The target was a DUF4296 domain-containing protein from Hymenobacter: MKKFSFRVTMWVGALALLVTACQKADDIAPPRQLIPRDKMVSLLMELHTLEARTDAAGLPIDSARALFHEAQKNLYWRYEVNDSSFRQSYRYYAVHDKDLDEIYAQVVDSLALREVQLQAANAASAGTPAPTPPPPRN

The starting antibody Fv, numbered sequentially along its heavy (H:) and light (L:) chains, was: VH: QVQLQESGPGLVKPSQTLSLTCSFSGFSLSTSGNSVGWIRQPSGKGLEWLAHILSIGDTAYNPSLKSRLTISKDTSKNQVSLKITSVTAADTAVYFCAHSTLEVEAFAYWGQGTLVTVSS VL: DIQMTQSTSSLSASVGDRVTITCRASQSVFYYLNWYQQKPGKAVKLLIYYASNLHSGVPSRFSGSGSGTDYTLTISSLQQEDFATYFCQQAVVLPWTFGQGTKLEIK

All structures and binding effects described here were predicted by computer, not measured in a laboratory.

The first design changed H to I at position H:52 and T to Y at H:59. The histidine had rested against target W77, which the threonine only grazed. Under this variant, interaction with the target was predicted to be strongly disfavoured relative to the parent, here the starting Fv. No reliable pose emerged. Disturbed packing around W77 was plausible, but neither substitution could be blamed alone.

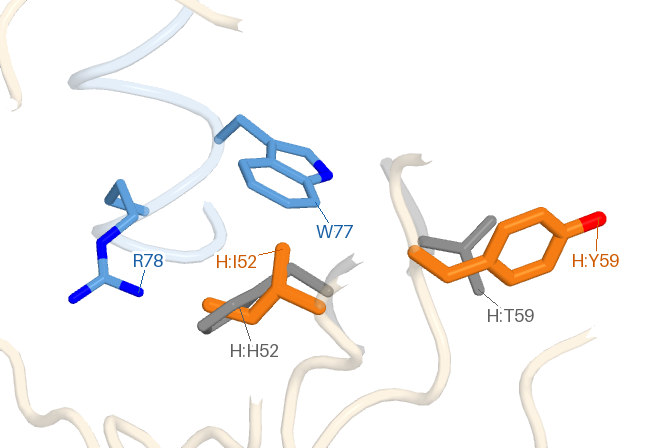
H to I at H:52 and T to Y at H:59 beside target W77 and R78, with old side chains gray, new ones orange and target residues blue. Dashes in these pictures mark polar contacts in a single prediction; the text counts only contacts that most of the models share.

Next came I to N at position H:56, where the isoleucine lay against target E80. Carrying it, the modelled complex appeared about as stable as the parent, which was retained. The asparagine kept that packing and added a backbone hydrogen bond to E80, suggesting that the position did not require a hydrophobic side chain.

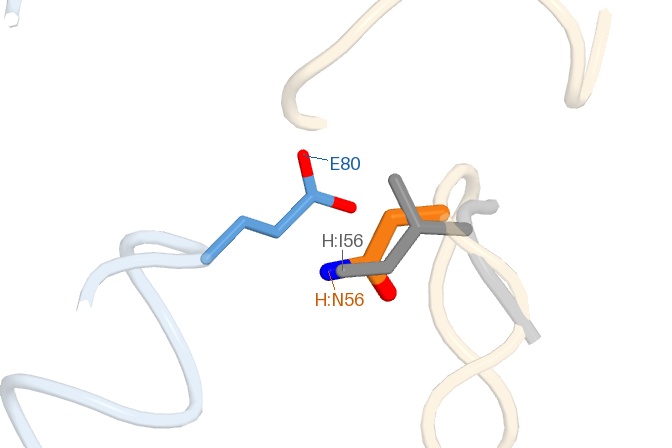
I to N at H:56 beside target E80.

V to S at position L:93 replaced a valine nestled against target E70 and A71. The computed effect on binding was strongly negative, and the binder could not be placed with confidence. The smaller, polar serine probably lacked the nonpolar surface needed to cover this stretch of helix.

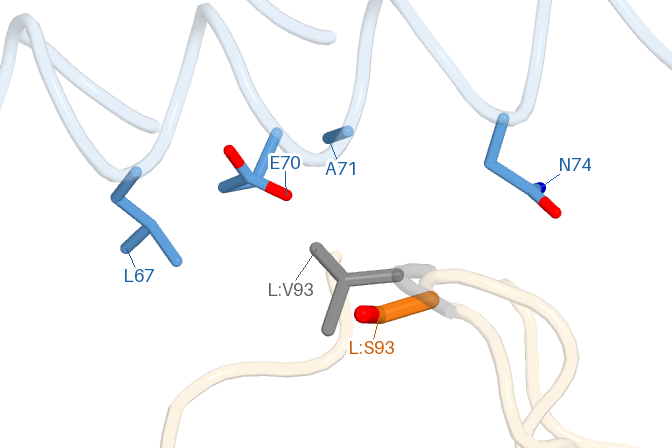
V to S at L:93 with target L67, E70, A71 and N74.

Another design paired S to D at position H:32 with Y to G at L:50. The serine had hydrogen-bonded to target E80, while the tyrosine had bonded to target R114 and leaned on it and L118. This variant was predicted to be a weaker binder than the parent. Its pose was uncertain, but either an acid facing E80 or the missing ring could have been responsible.

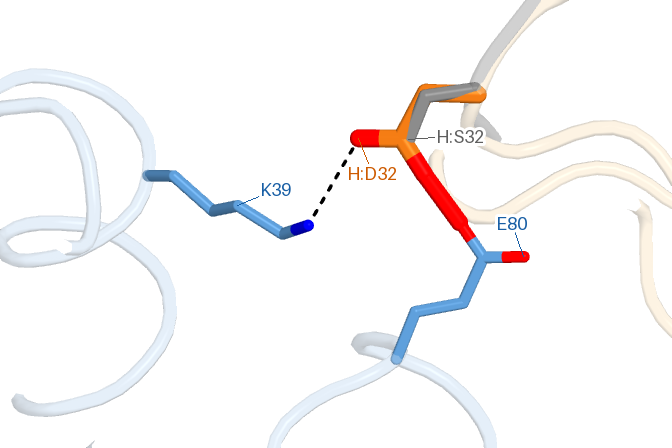
S to D at H:32 near target K39 and E80.

Y to D at position L:50, the same tyrosine, was then combined with Q to L at L:27, whose glutamine brushed target L67. Introducing the pair lowered the predicted affinity and left no dependable pose. Both designs lacking this tyrosine had fared poorly, hinting that its ring mattered, though neither isolated it.

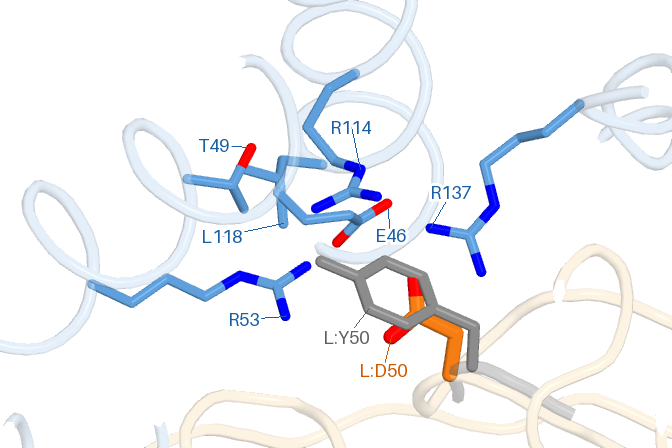
Y to D at L:50 among target residues including E46, R53, R114 and L118.

Still on the starting Fv, E to R at position H:105 accompanied Y to D at L:31. The glutamate had formed a salt bridge with target R78, and the tyrosine had covered target R53 and L118. With these substitutions, the modelled interaction was heavily disfavoured. The geometry remained unresolved, so repulsion between the new arginine and R78 was only a possibility.

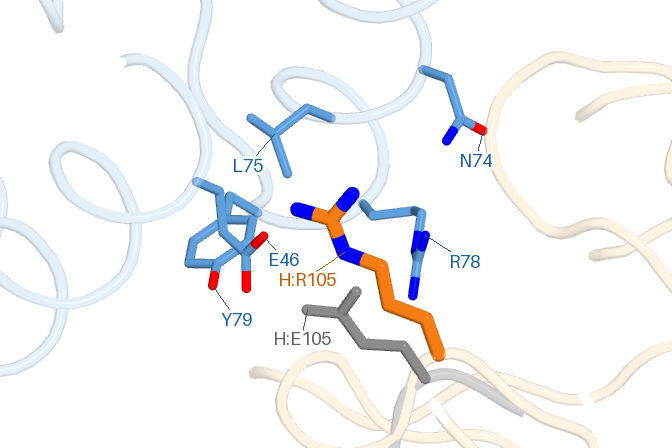
E to R at H:105, laid onto the parent's pose, with target E46, N74, R78 and Y79.

The following design changed F to L at position L:30 and L to K at L:94. The phenylalanine had contacted target L50, R53, T54 and L67, while L:L94 scarcely reached target N74 and W77. Carrying both, the predicted complex appeared more stable, and this design became the parent. L:L30 kept the ring's partners except L50, and L:K94 hydrogen-bonded to N74 and lay against W77, although L:Y32 lost its hydrogen bond to target E46. The lysine's reach may have helped, but the two contributions were not separated.

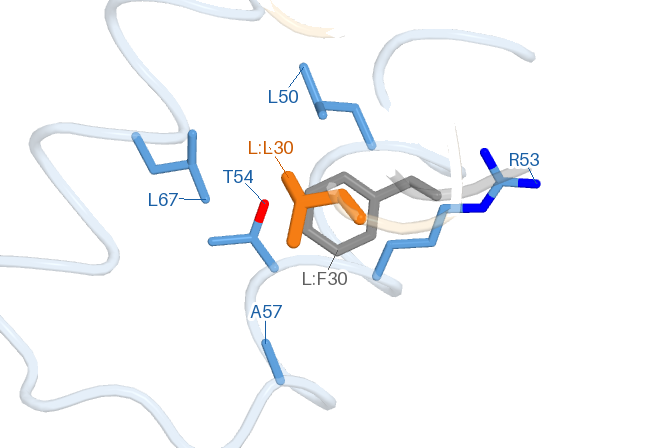
F to L at L:30 with target L50, R53, T54, A57 and L67.

On that parent, T to F at position H:59 replaced the threonine that skimmed target W77. The predicted effect on binding was roughly neutral, and the substitution was not kept. The phenylalanine hardly met W77 either, so its extra surface presumably went unused.

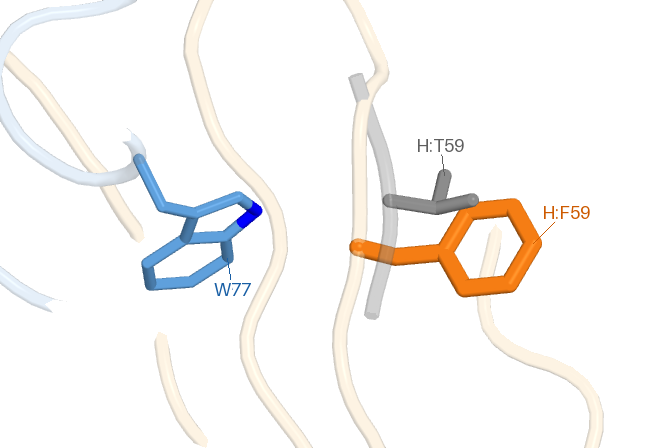
T to F at H:59 beside target W77.

W to L at position L:96 exchanged a tryptophan that sat against target W77. This variant was computed to bind much like the parent, which stayed in place. The leucine made no persistent target contact, while H:I56 gained a backbone hydrogen bond to target E80. Either that bond compensated or the ring had contributed little.

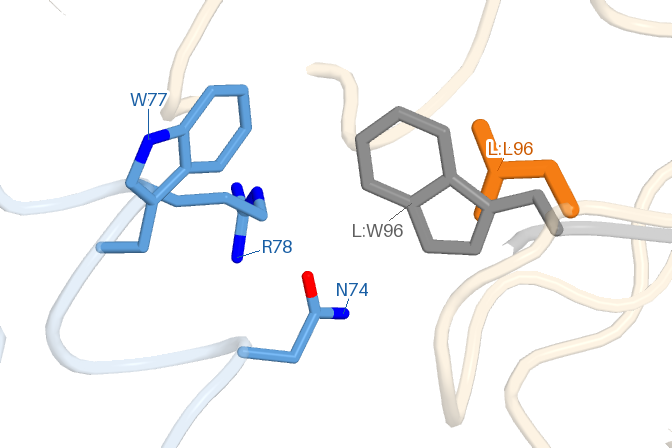
W to L at L:96 with target N74, W77 and R78.

S to E at position H:32 was tried with L to D at H:102. The serine had hydrogen-bonded to target E80, and the leucine had rested on target R78 and Y79. Introducing both acids sharply lowered the expected affinity. H:E32 formed a salt bridge with target K39 but sat near E80, H:D102 held R78 but lost Y79, and H:E105 now lay close to target E46. Repulsion between acids and lost packing probably outweighed the new bridge.

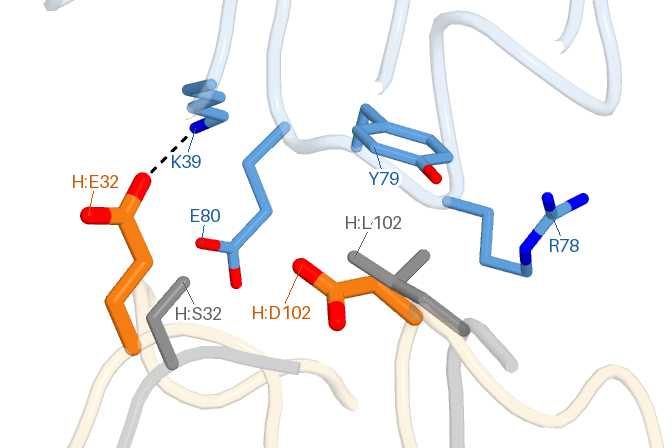
L to D at H:102 and S to E at H:32 with target K39, R78, Y79 and E80.

K to T at position L:94 replaced the lysine spanning target N74 and W77. The effect on modelled binding was strongly negative. The threonine only brushed N74 and missed W77, L:V92 lost its backbone hydrogen bond to N74, and H:E105 again approached target E46. A short, branched side chain apparently could not cross this gap.

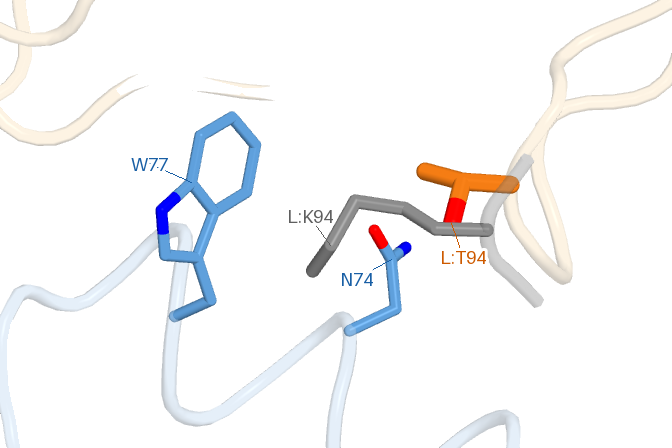
K to T at L:94 beside target N74 and W77.

V to Q at position L:92 altered a residue with a backbone hydrogen bond to target N74. The variant was predicted to be a far weaker binder than the parent, with no trustworthy pose. A backbone contact did not explain such sensitivity, although the longer glutamine may have crowded the interface or reshaped the loop.

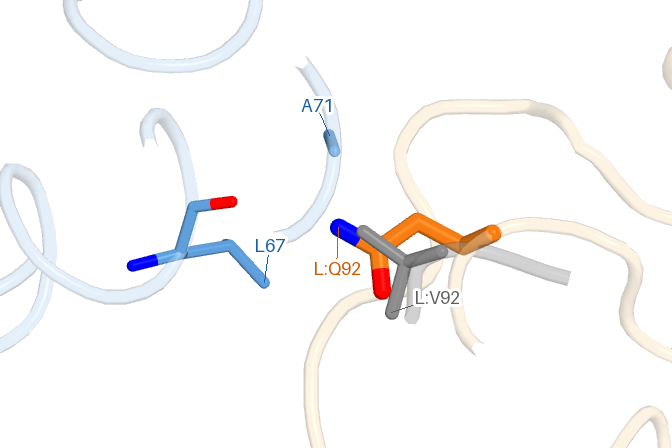
V to Q at L:92 near target L67 and A71.

E to N at position H:105 replaced the glutamate that lay along target R78 and formed a salt bridge with it. Introducing the asparagine raised the predicted affinity, making this design the parent. H:N105 kept the packing and hydrogen-bonded to R78, while H:L54, H:S55 and H:I56 gained contacts with target E80. A neutral amide plausibly satisfied R78 without bringing negative charge near target E46.

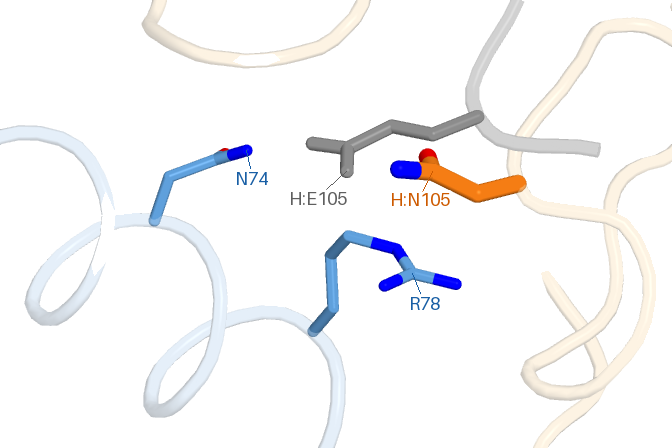
E to N at H:105 with target N74 and R78.

A to F at position H:60 then came with Y to G at L:31. The alanine had touched target W77, and the tyrosine target R53 and L118. Under this variant, the computed interaction was favoured, and both substitutions were carried forward. H:F60 and H:W49 pressed against W77, H:T59 made a backbone hydrogen bond to it, and L:K94 lost its bond to target N74. L:G31 hardly reached R53, which L:Y32 now contacted. Fuller enclosure of W77 was a likely benefit, though the glycine may also have helped.

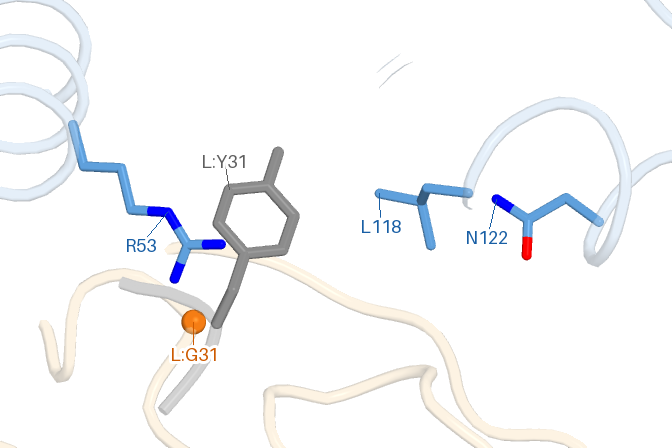
Y to G at L:31 with target R53, L118 and N122.

K to F at position L:94 exchanged the lysine resting on target W77. Carrying it, the modelled complex appeared less stable than the parent. The phenylalanine met target N74 and W77, but H:W49, H:T59 and L:W96 all lost contacts with W77, suggesting that the rigid ring disturbed an arrangement the flexible lysine had accommodated.

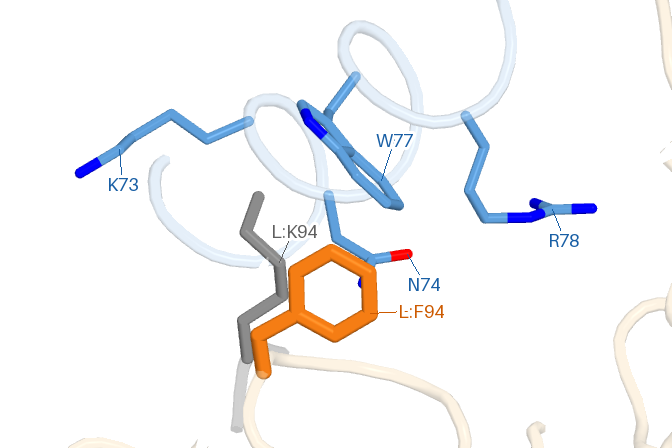
K to F at L:94 with target K73, N74, W77 and R78.

The best design overall, predicted to bind far better than the start and with a confidently modelled interface, carried H:F60, H:N105, L:L30, L:G31 and L:K94: VH: QVQLQESGPGLVKPSQTLSLTCSFSGFSLSTSGNSVGWIRQPSGKGLEWLAHILSIGDTFYNPSLKSRLTISKDTSKNQVSLKITSVTAADTAVYFCAHSTLEVNAFAYWGQGTLVTVSS VL: DIQMTQSTSSLSASVGDRVTITCRASQSVLGYLNWYQQKPGKAVKLLIYYASNLHSGVPSRFSGSGSGTDYTLTISSLQQEDFATYFCQQAVVKPWTFGQGTKLEIK

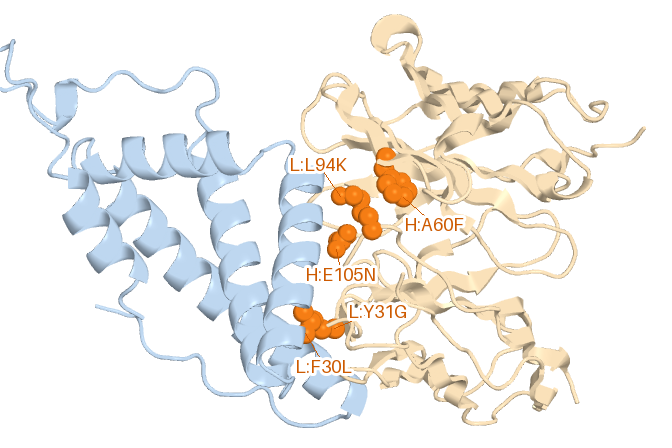
The whole final complex, with the target pale blue, the binder pale orange and side chains differing from the start as orange spheres.

The predictions favoured a binder that surrounded target W77 with rings and aliphatic chains, from H:W49, H:H52, H:L54, H:F60 and a long, flexible lysine at L:94. Around target R78 they preferred a neutral amide at H:105 and, less certainly, a hydrophobic residue at H:102. Target E80 was met by serines at H:32 and H:55, and target R53 by L:L30 and L:Y32. The target helix bearing E70, A71 and N74 suited compact valines at L:92 and L:93, whereas H:56, H:59 and L:96 each tolerated a substitution. The changes to avoid were polar replacements for those valines, a short or aromatic residue at L:94 and, judging only from paired substitutions, acids at H:32 or H:102, arginine at H:105, and removal of the rings at H:52 or L:50.